User: The target is a DUF7662 domain-containing protein from Methanococcoides, and the starting design is a 65-residue minibinder.

Target sequence: MGKYSNLGMYLGNQNETRVQLNFSQIDEILEFPLPPAARNHPAWWTNDKDRTHAMDGWLGQGWKAKVDLEMQQVSFINPENILHAKARTGPIRSTTTDAHDFQNQVLDVMSGFYSKELVTDQFPGIPTSIAMVSHDKEIVGYAQYITMDNDKTLPTTKFSIIAEHVWLLEKAAALHKFLVFGNDRRVPEEWLKKYGHLVYDVKFFFYSPEDDRLERFIFE

Starting binder: MRRYEDEDTILLEGENLMIVLEPDGRRVVESPDDRVEVPPDYEVESIIRYPKRPDLFAVRLRRRR

How does the binder sit?

Reply: Every structure and binding effect here is a computed prediction, not a measurement. Two binder strands pair with the target through backbone hydrogen bonds. Binder residues 19–21 run along target residues 17–20, and binder residues 45–49 along target residues 214–218. The binder loop at 50–52 rests against the target's Asp212, while binder Glu45, Arg60 and Arg62 face a patch of mixed charge formed by the target's Arg185, Glu189 and Glu215.

User: Give me a call on Glu45→Asp/Pro54→Asn: keep, cut, or indifferent?

Reply: Cut; predicted binding worsens sharply. Asp45, like the glutamate, forms a salt bridge with the target's Arg185 but sits near its acidic Glu189 and Glu215. Asn54 only grazes the target, and binder Tyr50 and Pro51 lose some packing. These small changes hardly explain so large a drop.

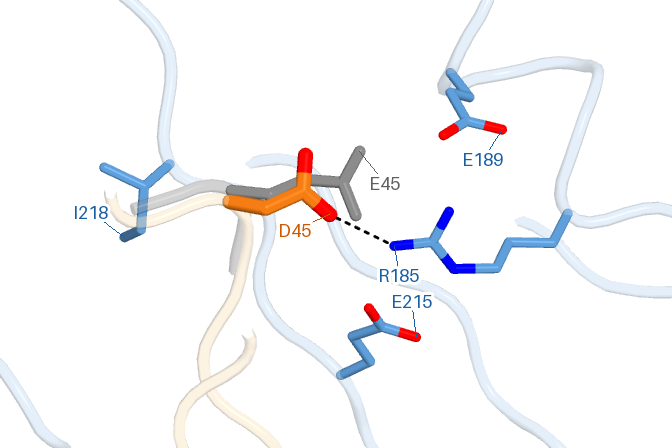
Glu45→Asp beside target Arg185, Glu189 and Glu215, with the old side chain gray, the new one orange and target residues blue. The close-ups each come from a single predicted structure, whose polar contacts are dashed; the text counts only contacts that most of the models share.

User: If Met18→Asn/Ile48→Tyr went into the binder, would the complex be more or less stable?

Reply: Much less stable by prediction, with no reliable placement of the binder. Met18 only brushes the target, whereas Ile48 lies against the target's Arg213 and Glu215. A bulky ring may not fit there, though either replacement could be responsible.

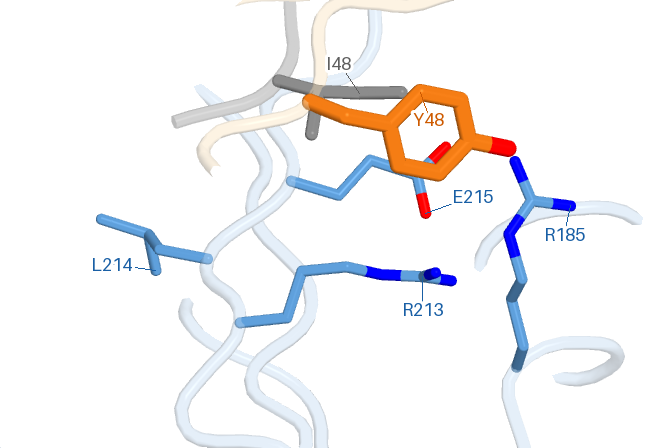
Ile48→Tyr with target Arg213, Leu214 and Glu215.

User: Is the Val20→Ser/Pro23→Thr/Ser46→Phe mutant a stronger binder?

Reply: No, it is predicted to be far weaker, and its position is uncertain. In the template, Val20 touches the target's Arg18, Pro23 its Gln20, and Ser46 hydrogen-bonds to its Glu215. Phenylalanine cannot make that bond, but both paired strands are altered, so the cause is unresolved.

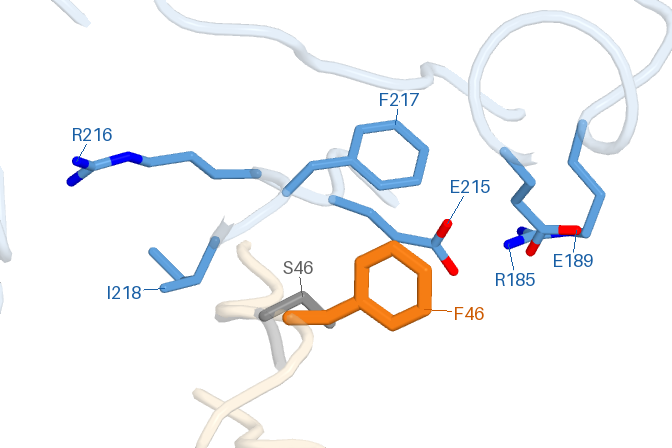
Ser46→Phe with target Glu215, Arg216 and Phe217.

User: Does Met18→Ala/Pro23→Ala/Tyr50→Val confer improved recognition of the target?

Reply: No, modelled recognition worsens. Ala23 gains a backbone hydrogen bond with the target's Gln20, and position 18 stays marginal. Val50, however, scarcely reaches the target's Asp212 and Arg213, which the tyrosine leans on, and binder Pro51 loses packing too. A looser loop may outweigh the new bond.

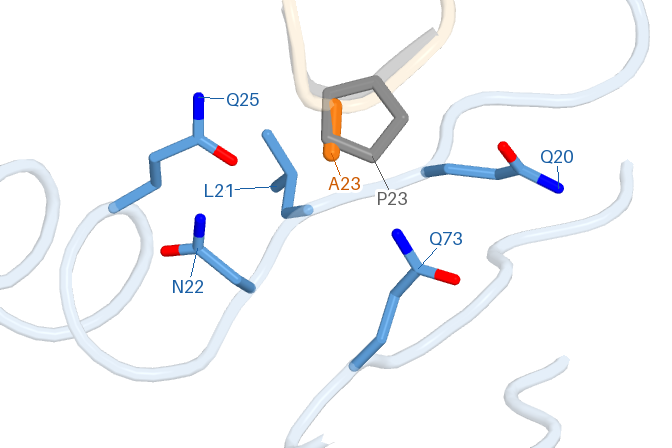
Pro23→Ala with target Gln20, Leu21 and Gln25.

User: Does Arg49→Lys/Arg60→Gln leave binding intact?

Reply: No, it is expected to impair binding. Lys49 keeps the backbone pairing and the contact with target Phe113 but loses target Ile82. Gln60 avoids repulsion from the target's Arg185 and Arg213, yet gives up the salt bridge to its Glu215. Either loss could matter.

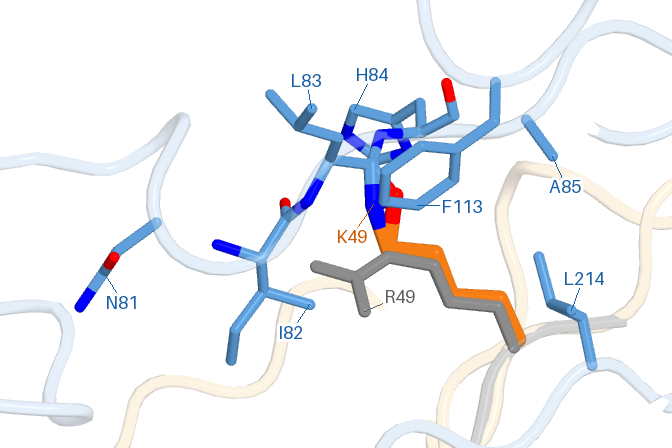
Arg49→Lys with target Ile82, Phe113 and Leu214.

User: Can Glu30→Asp/Ile47→Phe/Pro51→Glu be regarded as beneficial for engagement of the target?

Reply: No, it is predicted to be highly detrimental, leaving no trustworthy arrangement of the complex. In the template, Glu30 pairs with the target's Arg18, Ile47 touches its Ile218, and Pro51 nestles against its Val109, Asp212 and Leu214. Putting an acid into that partly hydrophobic, already acidic site is one plausible cause.

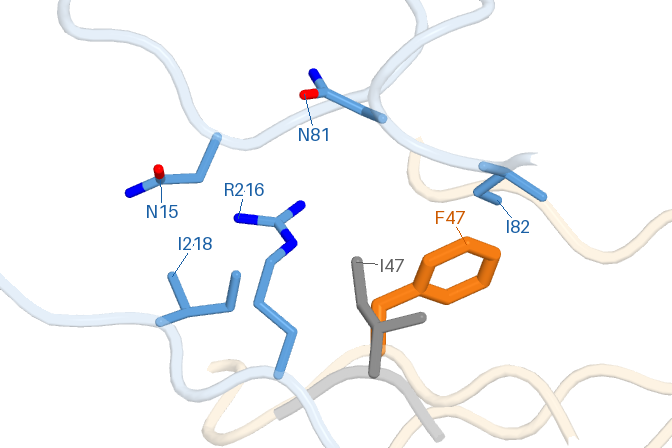
Ile47→Phe laid onto the template's pose, with target Ile82, Arg216 and Ile218.

User: What is your call on Asn16→Tyr/Pro23→Ala/Phe57→Ile: keep, cut, or indifferent?

Reply: Cut; computed binding worsens. The binder shifts, and none of the new residues holds a lasting contact. Phe57's packing against the target's Leu83 and His84 disappears, as does Pro23's against its Gln20. Ala23 makes no backbone bond this time, so its behavior seems to depend on the accompanying replacements.

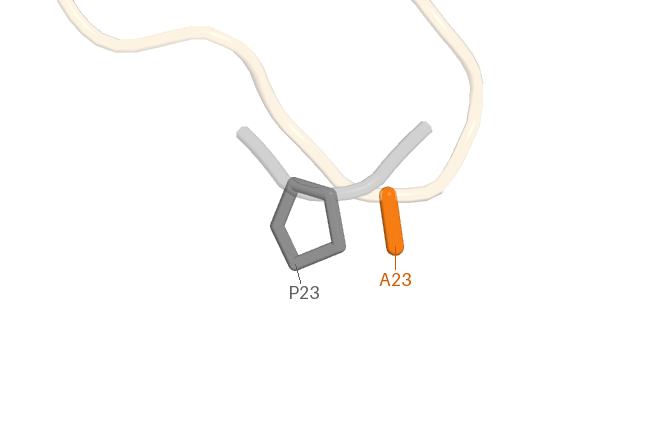
Pro23→Ala with the old binder laid onto the new pose, where no target residue is close enough to be drawn.

User: Would Leu17→Ala/Glu22→Ser/Glu45→Gln make the complex more or less stable?

Reply: More stable, the predictions say, and this mutant becomes the template. Positions 17 and 22 have little or no target contact before or after. Gln45 trades the salt bridge for hydrogen bonds to the target's Arg185 and Glu189, and no longer holds a negative charge near its Glu189 and Glu215. A neutral amide that both donates and accepts hydrogen bonds probably suits this mixed patch, although its contribution is not isolated.

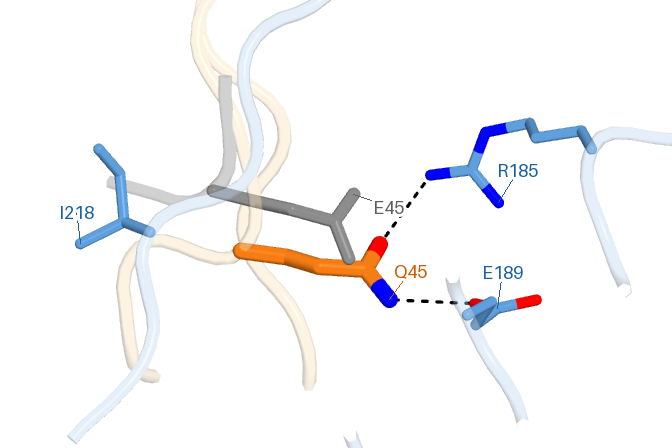
Glu45→Gln with target Arg185, Glu189 and Ile218.

User: Is the Pro51→Asn/Arg65→Gln mutant a stronger binder?

Reply: No, it is modelled as weaker. Asn51 hydrogen-bonds to the target's Asp212 but loses proline's contacts with its Val109 and Leu214, and binder Lys52 lets go of that aspartate. Gln65 only skims the target's Lys193. The new polar bonds apparently fail to repay the lost hydrophobic packing.

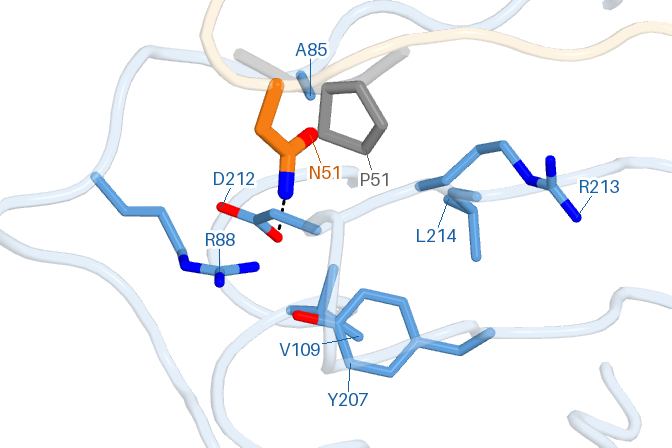
Pro51→Asn with target Val109, Asp212 and Leu214.

User: Does Arg49→Ile/Tyr50→Gln/Phe57→Trp improve recognition of the target?

Reply: No; predicted recognition is about the same, and the template stays. Ile49 sits against the target's Phe113 and Leu214 but loses its Leu83, which Trp57 now touches. Gln50 keeps target Arg213, while both it and binder Lys52 lose target Asp212. Gains and losses may cancel, and position 49 does not appear to need a charge.

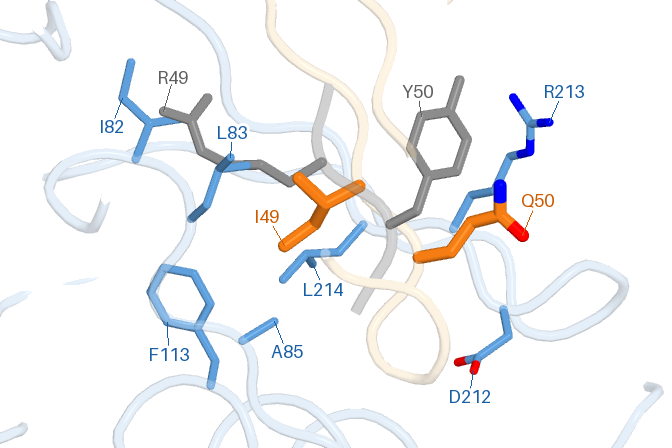
Arg49→Ile/Tyr50→Gln with target Phe113, Asp212, Arg213 and Leu214.

User: Does Val44→Tyr/Gln45→Val leave binding intact?

Reply: No, it severely impairs predicted binding. Tyr44 keeps contact with the target's Ile218 and adds a hydrogen bond to the backbone of its Asn15. Val45 preserves the strand pairing but cannot hydrogen-bond to the target's Arg185 and Glu189, and binder Ile47 slips off target Ile218. This fits a preference for an amide at 45, though the tyrosine may share the blame.

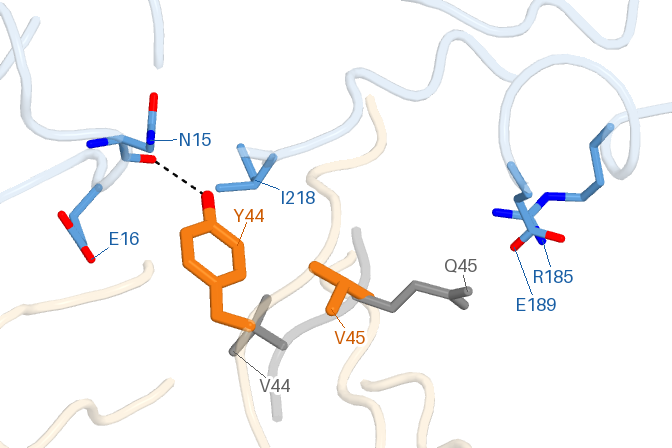
Val44→Tyr/Gln45→Val with target Asn15, Arg185, Glu189 and Ile218.

User: Is Ile19→Asp/Ile48→Lys/Arg60→Gln beneficial for engaging the target?

Reply: No, it is expected to be very detrimental, and the binder cannot be placed with confidence. Judging from the template, Asp19 would put an acid beside the target's Glu16, and Lys48 a positive charge beside its Arg213. Gln60 would forfeit the salt bridge to its Glu215. Any of these could contribute.

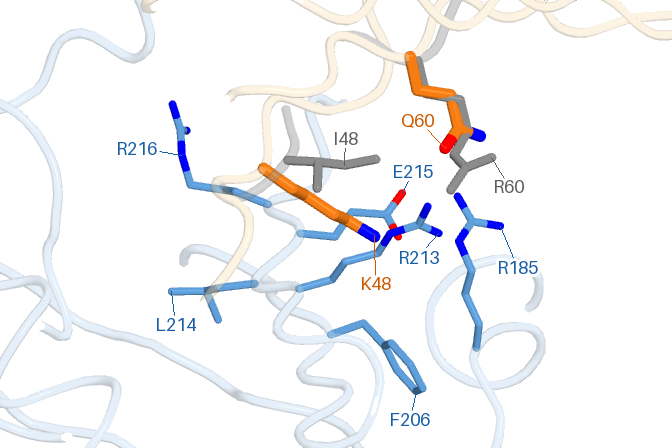
Ile48→Lys/Arg60→Gln laid onto the template's pose, with target Arg185, Arg213 and Glu215.

User: Keep, cut, or indifferent on Ser22→Arg/Pro23→Ser?

Reply: Cut; modelled binding worsens. Arg22, like the serine, only brushes the target's Gln20. Where Pro23 simply rests on that glutamine, Ser23 hydrogen-bonds to the target's Gln20, Gln25 and Gln73. The contacts look richer, so they do not explain the decline.

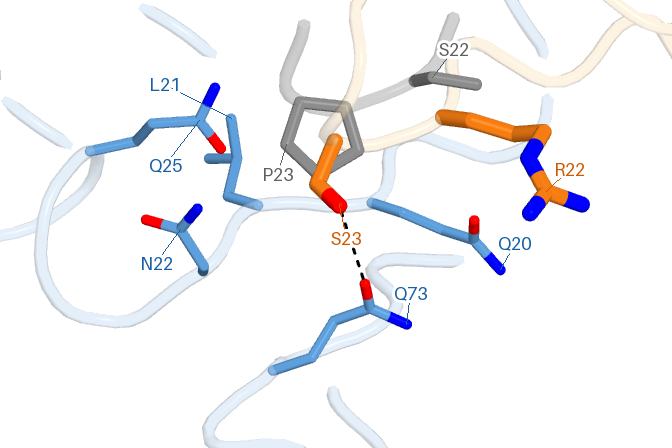
Ser22→Arg/Pro23→Ser with target Gln20, Gln25 and Gln73.

User: With Ile48→Arg/Tyr50→Arg, would the complex be more or less stable?

Reply: Far less stable by prediction, with no dependable binding position. Both original residues lie against the target's Arg213, so the mutant would flank it with positive charge. Repulsion is plausible, but tyrosine at 48 also accompanies a large drop, so losing isoleucine's compact shape may be the common problem.

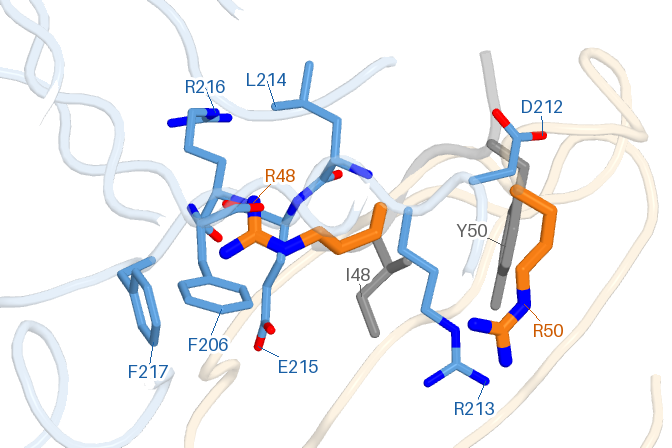
Ile48→Arg/Tyr50→Arg laid onto the template's pose, with target Asp212, Arg213 and Glu215.

User: Is the Arg49→Phe/Lys52→Arg mutant a stronger binder?

Reply: Yes, it is predicted to be stronger, and it becomes the template. Arg49 touches the target's Leu83 and Phe113, whereas Phe49 spreads across its Asn81, Ile82, His84, Phe113 and Leu214 while keeping the backbone pairing. Arg52 retains the hold on target Asp212 and adds target Ile92. An aromatic ring probably fills the largely hydrophobic pocket better than arginine, lysine or isoleucine, though the credit may be shared with Arg52.

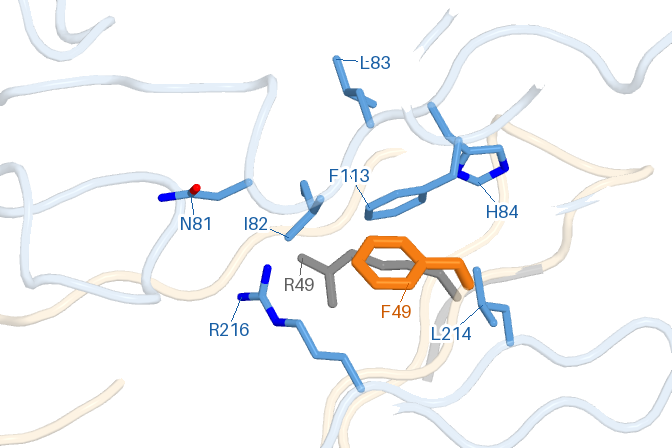
Arg49→Phe with target Asn81, Ile82, His84, Phe113 and Leu214.

User: Does Leu21→Val/Ser46→Phe/Ile47→Val confer improved recognition?

Reply: No, computed recognition worsens greatly, and the binder shifts. Val21 loses leucine's packing against the target's Glu16 and Val19, along with its backbone pairing, and binder Ile19 also loses contacts. Phe46 gives up the hydrogen bond to target Glu215, and Val47 no longer reaches target Ile82. Both paired strands suffer, so no single replacement can be blamed.

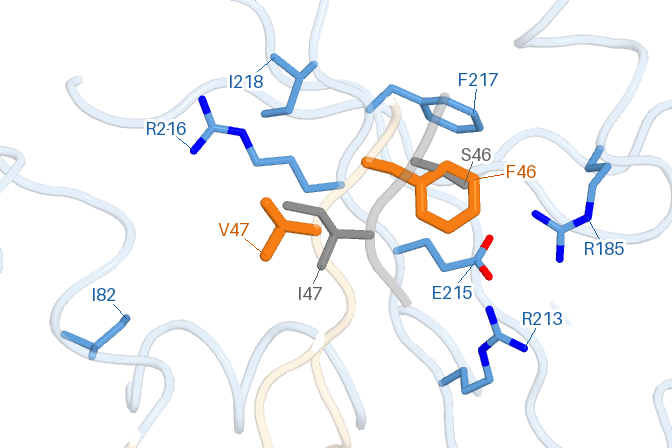
Ser46→Phe/Ile47→Val with target Ile82, Glu215, Phe217 and Ile218.

User: Does Pro23→Asp/Ile47→Leu leave binding intact?

Reply: Yes, and it is predicted to improve it, so both replacements are carried forward. Asp23 keeps the backbone bond to the target's Gln25 and exchanges packing on its Gln20 for a hydrogen bond to its Gln73. Leu47 retains target Arg216 and Ile218 but loses target Ile82. The new bond may help, but Ser23 makes it too in a mutant predicted to be weaker, so the contacts do not fully explain the gain.

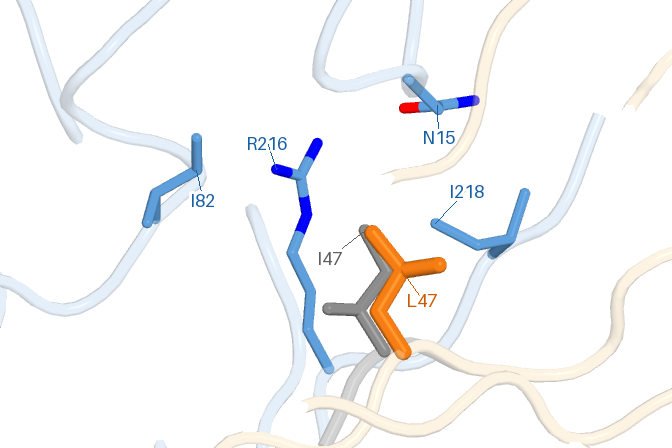
Ile47→Leu with target Ile82, Arg216 and Ile218.

User: Which design is best overall?

Reply: That last mutant, which carries Leu17→Ala/Glu22→Ser/Pro23→Asp/Glu45→Gln/Ile47→Leu/Arg49→Phe/Lys52→Arg. It is predicted to bind far better than the starting design, and its interface is modelled with confidence.

Final binder: MRRYEDEDTILLEGENAMIVLSDDGRRVVESPDDRVEVPPDYEVQSLIFYPRRPDLFAVRLRRRR

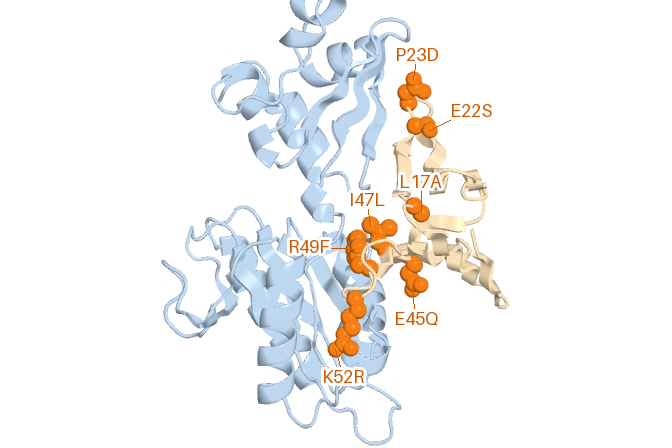
The whole final complex, with the target pale blue, the binder pale orange and the side chains that differ from the start as orange spheres.

User: What does this target want from a binder?

Reply: The predictions favor keeping both strand pairings, at binder positions 19–21 and 45–49, although every preference is inferred from replacements made in combination. On the first strand, they favor hydrophobic Ile19, Val20 and Leu21, followed by Asp23 reaching the target's Gln73. On the second, they favor a neutral amide at 45 facing the target's Arg185 and Glu189, a small hydroxyl at 46 for its Glu215, aliphatic side chains at 47 and 48, and an aromatic ring at 49 against its Phe113 and Leu214. Beyond the strands, the favored binder has Pro51 against the target's Val109, Arg52 against its Ile92 and Asp212, and Arg60 paired with its Glu215.

The predictions argue against an acid or valine at binder position 45, phenylalanine at 46, bulky or positively charged residues at 48, and polar replacements for Pro51. Extra hydrogen bonds alone do not reliably improve predicted binding, especially when they come at the cost of hydrophobic packing.